Interviewer: The target is a PTS EIIA type-4 domain-containing protein from Mesoplasma lactucae: MSLKTMVSILVVSHSHDLAKSTVDLIKEMKNSDFILDYIGGDHDRRLGTNAIEIKNKIKEIDQGDGVIIVPDIGSSILNARAAINLLSAENGNDASEYIKVFNGPFLEGLLAMVVVNDENETVNSLMDVGLETVINWKK

The starting design is a 77-residue minibinder: MSDEPSREDREKMEAIAILLEQLIHLARLPDGPHAGKRRRKIAHYVRDVKDTIASYPVDPALHARVQRLADEVLAEL

The two are predicted to dock like this:
């Protein structure tokens, strides 16, 4: 019986300890055997160096179903987008089709996606799951 | 089964308590296209936690607190 693959989830933070602690906390909620990993640390690195590390982590953890990057703040978003651009150039494709950056509530979005993720989800369906945690403030 | 709680066991229970508090928040989210699966998965996790922690060797107050949080999540679903 072939092994089923799933969307991988990558927490990206400006702080190693924050990224690690977040993943350590959230991994208890995994209902499926997907990759939940992290990268963090920016004590004196330039944007390009951080983007290369994120790109390499994406390549390490992508099982063929893509990756959702969950960044904590704006600089992490920029690094994640730069990593996707580097990967696109390296592969000669549009990596944004299978690598998504979730720009919503950090912990709430991550938790919702981790809870739902299984072999039946895609990067697009999980992005929608995360978007549901953007509280409808009009209510 | 009634061993003295290890630091690691107590820390894991405290982490579970934190997660359950966050799950109360998720349980209160409005309905959406994915809410059914989200609620079903949360309910499954919480029921598994209740079964798993029943035998966890931690102090009774922590055990009771985690069980109470789990019940609150289920009530909000």
């Amino acid at each position: 019986m072939s092994l089923k693959t799933m969307v991988s989830i990558l927490v990206v933070s400006h702080s190693h300890d924050l990224a690690k602690s977040t993943v350590d906390l959230i991994k208890e909620m995994k209902n499926s055997d997907f990759i939940l990993d992290y990268i963090g640390g920016d004590h004196d690195r330039r944007l390009g160096t951080n983007a290369i590390e994120i790109k390499n982590k994406i390549k390490e953890i992508d099982q063929g179903d893509g990756v959702i990057i969950v960044p904590d703040i704006g600089s992490s978003i920029l690094n994640a987008r730069a990593a996707i651009n580097l990967l696109s150039a390296e592969n000669g494709n549009d990596a944004s089709e299978y690598i998504k950056v979730f720009n919503g509530p950090f912990l709430e979005g991550l938790l919702a996606m981790v809870v739902v993720n299984d072999e039946n989800e895609t990067v697009n369906s999980l992005m929608d799951v995360g978007l549901e945690t953007v509280i409808n403030w009009k209510k | 089964m009634s061993d003295e709680p290890s630091r690691e066991d107590r820390e894991k229970m405290e982490a579970i308590a934190i997660l359950l508090e966050q799950l109360i928040h998720l349980a209160r989210l409005p309905d959406g296209p994915h809410a059914g699966k989200r609620r079903r998965k949360i309910a499954h996790y919480v029921r598994d936690v209740k079964d798993t922690i029943a035998s966890y060797p931690v102090d009774p107050a922590l055990h009771a607190r985690v069980q109470r949080l789990a019940d609150e999540v289920l009530a909000e679903l």

Where do they meet?

Designer: Binder helix 1 lies against target Leu25, Met29, Leu107 and Leu111. Helix 2 covers target Val115 and Val116 and pairs with the acidic Asp118, Glu121 and Glu132. Every structure and change in binding here is a prediction, not a measurement. Each candidate is compared with the template, the best design so far.

Interviewer: What does P33A/A35G/K41A do?

Designer: Pro33 and Ala35 graze target Glu132, while Lys41 rests on target Val115 and pairs with Asp118. Predicted binding is far weaker. No reliable pose emerges. Losing the salt bridge may matter, but the replacements cannot be separated.

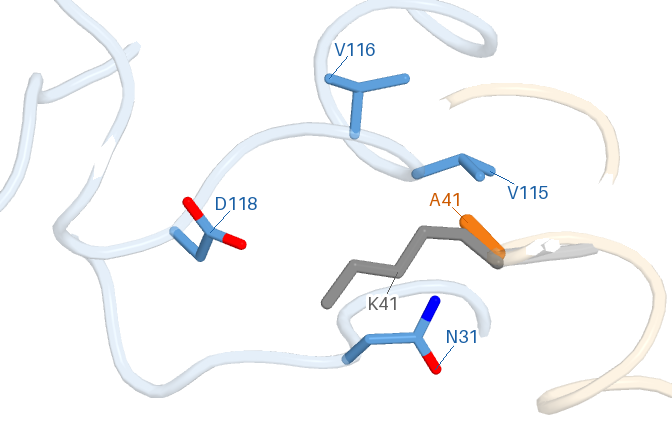
K41A, overlaid on the earlier pose near target Val115 and Asp118, with the old side chain gray, the new one orange and target residues blue. Each close-up shows one of several predicted models, with close polar atoms joined by dashes; some don't hold up in repeat predictions, and the text doesn't count them.

Interviewer: And A15K?

Designer: Ala15, in helix 1, just reaches target Leu25. The modelled interaction gets stronger, and this becomes the template. Lysine also only brushes Leu25, so the contacts don't explain the gain, though its charge may suit nearby target Asp24 and Glu28.

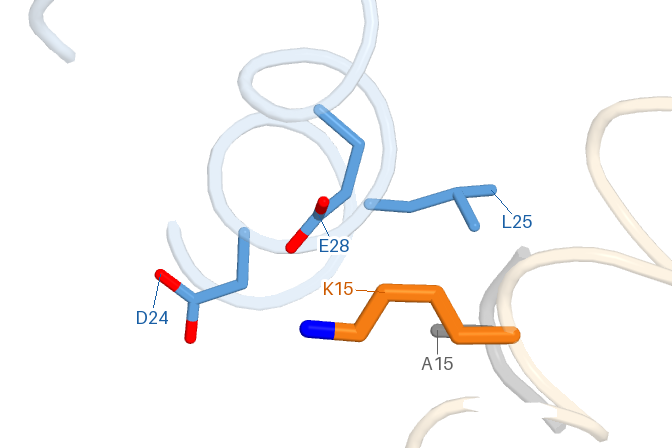
A15K beside target Asp24, Leu25 and Glu28.

Interviewer: What about R38I?

Designer: Arg38, in helix 2, lies against target Val116 and forms a salt bridge with Glu132. The replacement is expected to hurt. Isoleucine meets target Val129 but cannot pair with an acid, and binder Lys37 loses its bonds to target Asp118 and the Val116 backbone. Those polar losses probably outweigh the new packing.

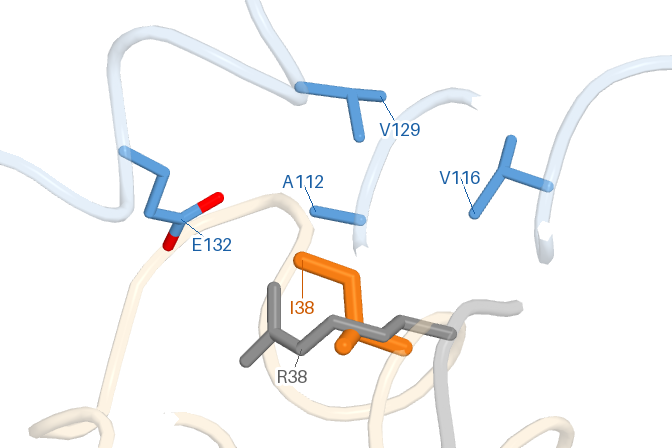
R38I among target Val116, Val129 and Glu132.

Interviewer: How does L29R/G32R fare?

Designer: In the loop between these helices, Leu29 rests on target Thr133 and Gly32 skims Glu132. The pair is predicted to diminish binding sharply. The arginines meet target Asn136 and Glu132 respectively, and the pose shifts. Despite new helix 2 contacts, binder Leu26 leaves target Leu111, and binder His34 leaves target Asp128 and Val129. That disrupted fit may be the cost.

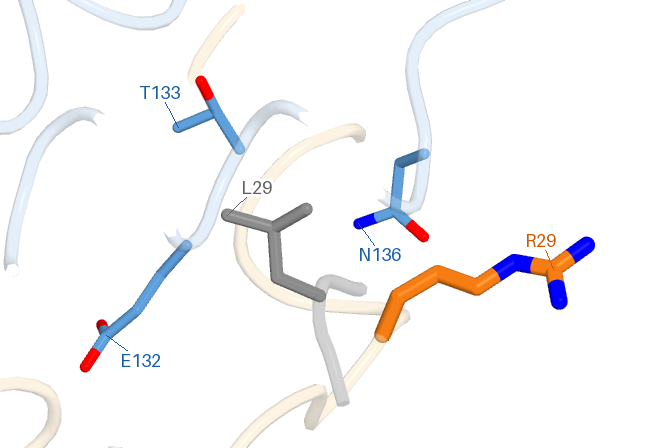
L29R near target Glu132, Thr133 and Asn136.

Interviewer: What happens with K15R/P33I/H44F?

Designer: The old residues lightly touch target Leu25, Glu132 and Asn31, respectively. The modelled interaction gets weaker. Arg15 still brushes Leu25, Ile33 makes a backbone hydrogen bond to Glu132, and Phe44 has no stable partner. These contacts reveal no clear cause.

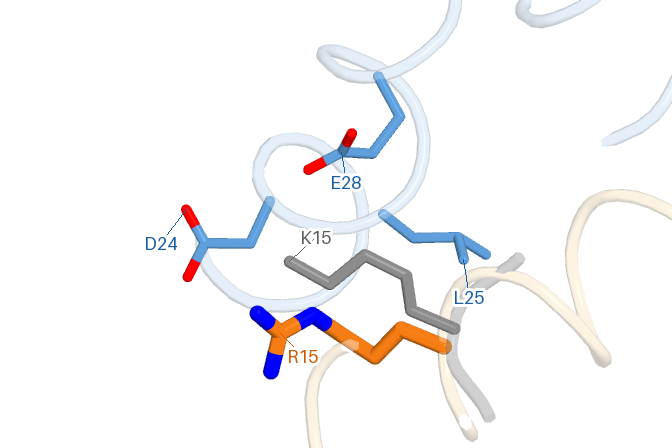
K15R beside target Asp24, Leu25 and Glu28.

Interviewer: And D31Y?

Designer: Asp31 is a loop residue without lasting target contact. The replacement is predicted to be neutral, so the template stays. Tyrosine finds no partner either, which is probably why.

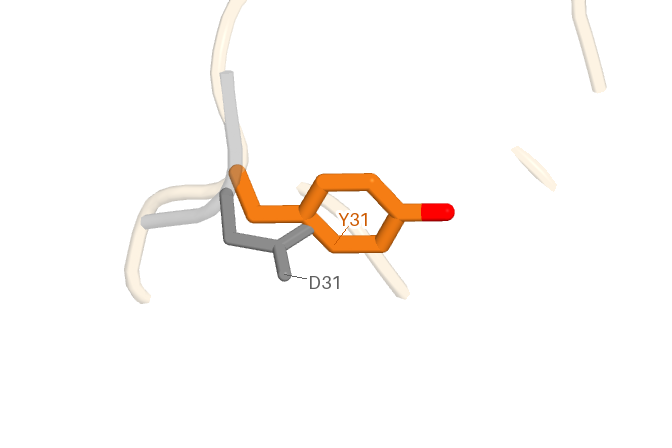
D31Y, with no target residue close enough to draw.

Interviewer: What about H44N?

Designer: His44, in helix 2, grazes target Asn31. Predicted binding is about the same, and the template keeps histidine. Asparagine loses that contact, suggesting it contributes little.

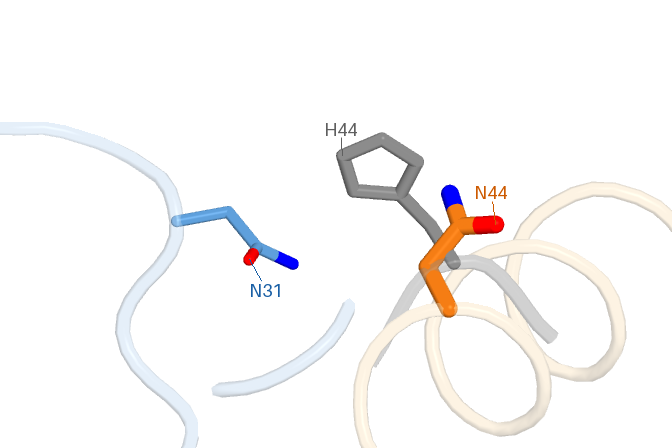
H44N near target Asn31.

Interviewer: What comes of K41R/Y45F?

Designer: In helix 2, Lys41 contacts target Val115 and Asp118, and Tyr45 sits on target Met29. This candidate is predicted to boost binding and becomes the template. Arg41 keeps lysine's contacts, reaches target Asn31 and hydrogen bonds to the backbone of Val115 and Val116. Phe45 stays on Met29, while binder Lys12 loses its salt bridge to target Glu28. Arginine's extra hydrogen bond donors plausibly help, though the two replacements aren't separated.

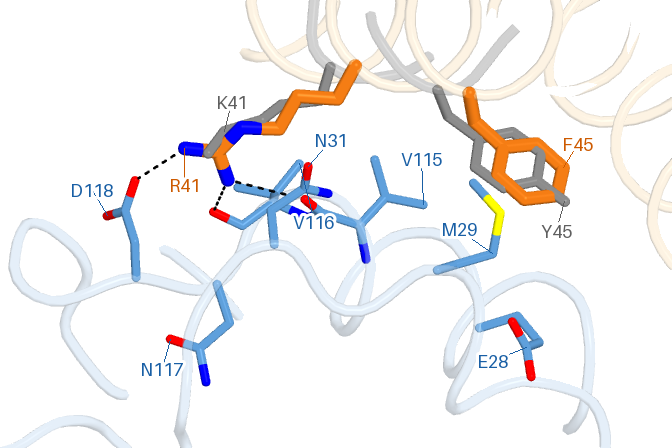
K41R/Y45F with target Met29, Asn31, Val115, Val116 and Asp118.

Interviewer: And P33T/R38L?

Designer: Pro33 skims target Glu132, with which Arg38 forms a salt bridge. The combination is predicted to be deleterious. Thr33 remains marginal, Leu38 settles against target Val115 and Val116, and binder His34 loses hold of Glu132. As with R38I, hydrophobic packing seems a poor substitute for the charge pair.

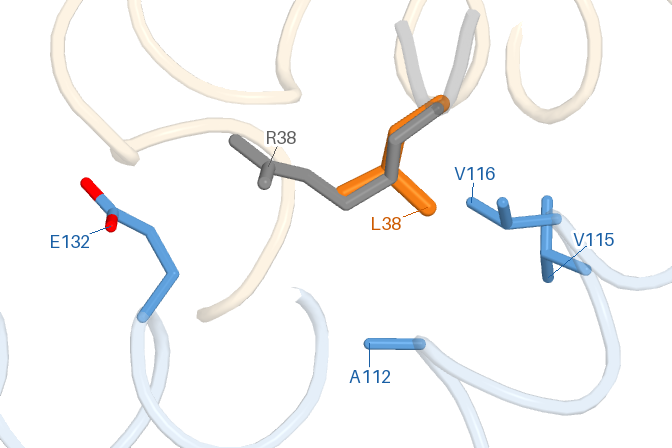
R38L among target Val115, Val116 and Glu132.

Interviewer: How about K15R/L19D/L29W?

Designer: Lys15 brushes target Asp24 and Leu25, Leu19 nestles against target Leu25, Glu28 and Met29, and Leu29 meets target Thr133 and Asn136. Predicted binding is much weaker. Arg15 and binder Lys12 both pair with Glu28, and Trp29 spreads across target Glu132 through Ile135. However, Asp19 puts a charge against the nonpolar Leu25 and Met29, and binder Leu23 loses target Leu111. Stripping water from that charge is a plausible penalty, though no candidate isolates it.

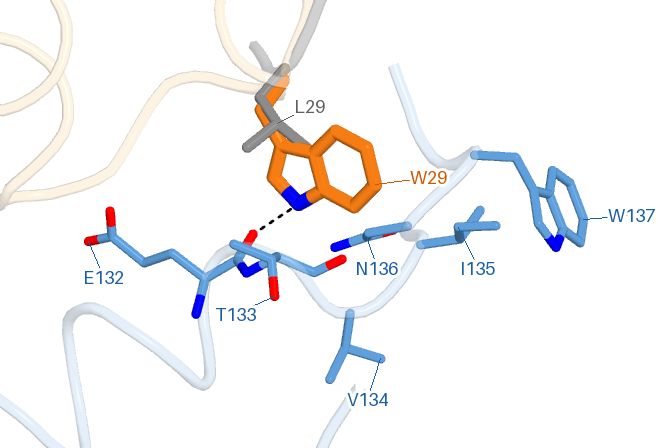
L29W alongside target Glu132 through Trp137.

Interviewer: What does Q22I/D31P/G32S do?

Designer: Gln22, in helix 1, lies on target Leu107, Asp31 has no steady partner, and Gly32 grazes target Glu132. Together the replacements are expected to help, and all enter the template. Ile22 contacts target Leu107, Glu108 and Leu111, Ser32 hydrogen bonds to Glu132, and Pro31 stays unengaged. Binder Pro30 gains target Ile135, while binder Leu26 loses Glu108 and binder His34 loses its backbone bond to Glu132. Broader hydrophobic packing, the serine bond and a stiffer loop could each contribute.

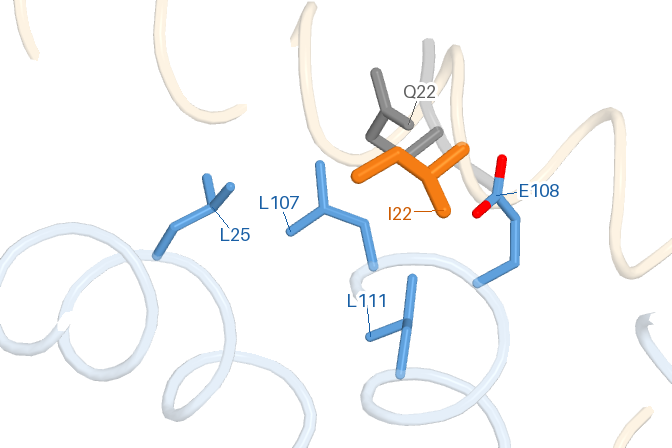
Q22I near target Leu107, Glu108 and Leu111.

Interviewer: And L23A?

Designer: Leu23, in helix 1, presses against target Met29 and Leu111. The replacement is predicted to be beneficial and is carried forward. Alanine scarcely reaches Leu111, so added contact isn't the explanation. Perhaps leucine crowds this spot.

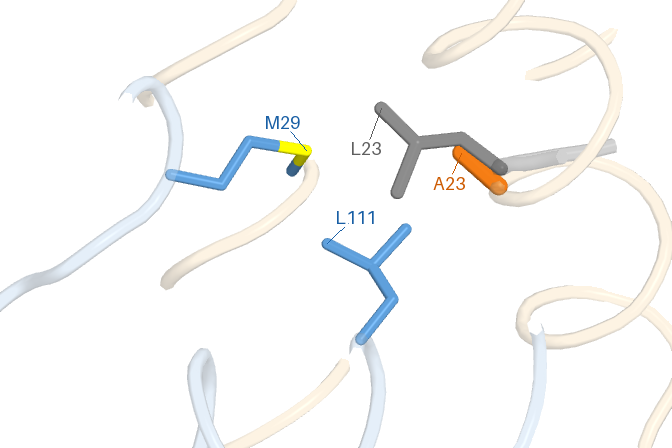
L23A beside target Met29 and Leu111.

Interviewer: What about K12F?

Designer: Lys12, in helix 1, pairs with target Glu28 again in this template. The modelled interaction is essentially unchanged, so lysine stays. Phenylalanine only skims Glu28, but binder Ile22 picks up target Leu107 and binder Phe45 picks up Glu28, possibly offsetting the lost bridge.

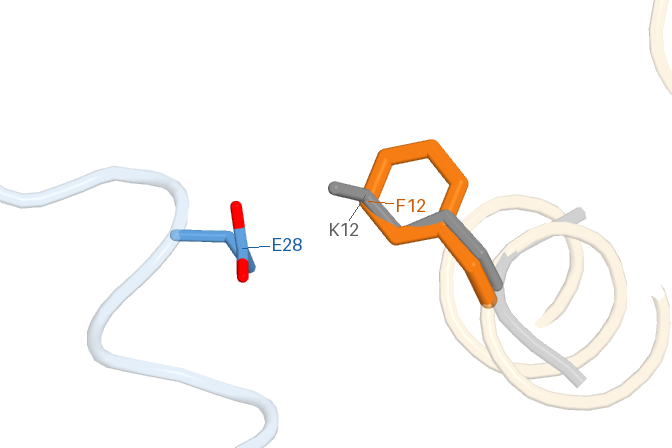
K12F near target Glu28.

Interviewer: How does S2T/V46T fare?

Designer: Neither Ser2, near the chain's start, nor Val46, in helix 2, consistently touches the target. Predicted binding holds level, and the template stands. Both threonines likewise stay off the interface, which likely explains it.

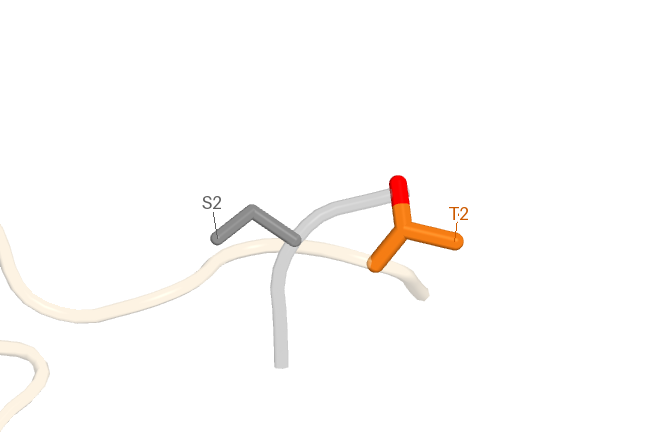
S2T, with no target residue near enough to show.

Interviewer: And R41T?

Designer: Arg41 engages target Asn31, Val115, Val116 and Asp118. With threonine, the modelled interaction gets weaker. It keeps only the packing and backbone hydrogen bond with Val115, and binder Arg38 loses Val116. A short, neutral side chain apparently cannot span this site.

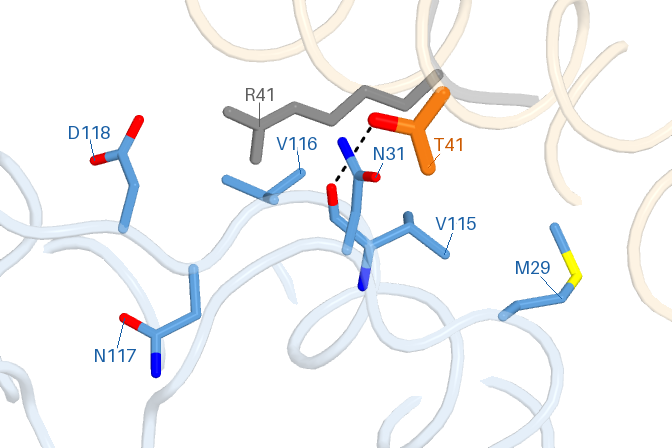
R41T with target Asn31, Val115, Val116 and Asp118.

Interviewer: What happens with Y56V/D59P?

Designer: Tyr56 and Asp59 are loop residues lacking stable target contacts. This candidate is predicted to be neutral and isn't kept. Binder Ile22 gains target Leu107, but neither new residue engages the target, probably why little changes.

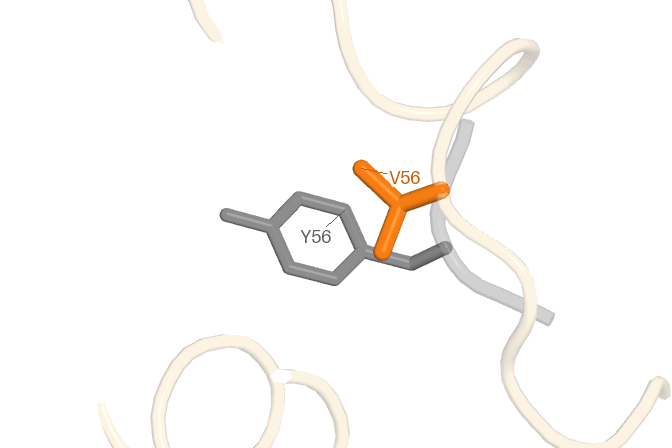
Y56V, with no target residue within drawing range.

Interviewer: Which design is best overall?

Designer: The one carrying A15K/Q22I/L23A/D31P/G32S/K41R/Y45F, whose predicted binding is far stronger than the start's, with a confidently modelled interface: MSDEPSREDREKMEKIAILLEIAIHLARLPPSPHAGKRRRRIAHFVRDVKDTIASYPVDPALHARVQRLADEVLAEL

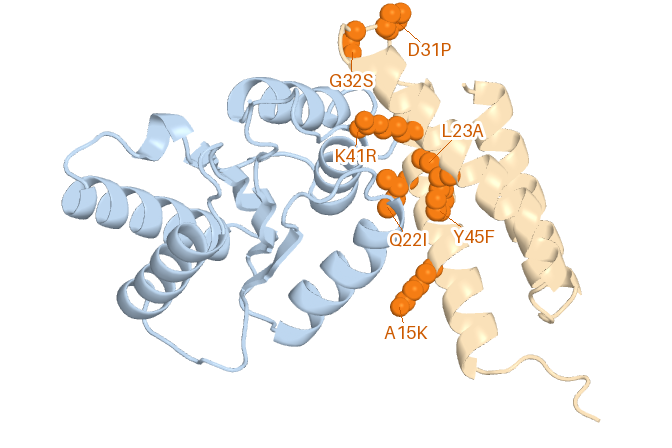
The final complex, with the target pale blue, the binder pale orange and side chains that differ from the start as orange spheres.

Interviewer: So what does this target want from a binder?

Designer: The predictions favor a hydrophobic face, with binder Ile18, Leu19, Ile22, Leu26 and Phe45 covering target Leu25, Met29, Leu111 and Ala112. They prefer a small alanine to leucine at 23, and lysine to alanine at 15.

On helix 2 they favor long, positive side chains: Lys37 for target Asp118 and Glu121, Arg38 for target Glu132, and Arg41 for target Asp118 and the backbone of Val115 and Val116. Around the loop, binder His25, Leu29, Pro30 and His34 fit against the target stretch from Asp128 to Trp137, while binder Ser32 hydrogen bonds to Glu132.

They disfavor aliphatic residues at 38 and a short side chain at 41. Aspartate at 19 and arginine or tryptophan at 29 also look risky, though that evidence comes only from combined replacements. Candidates that change only positions away from the interface leave predicted binding about where it is.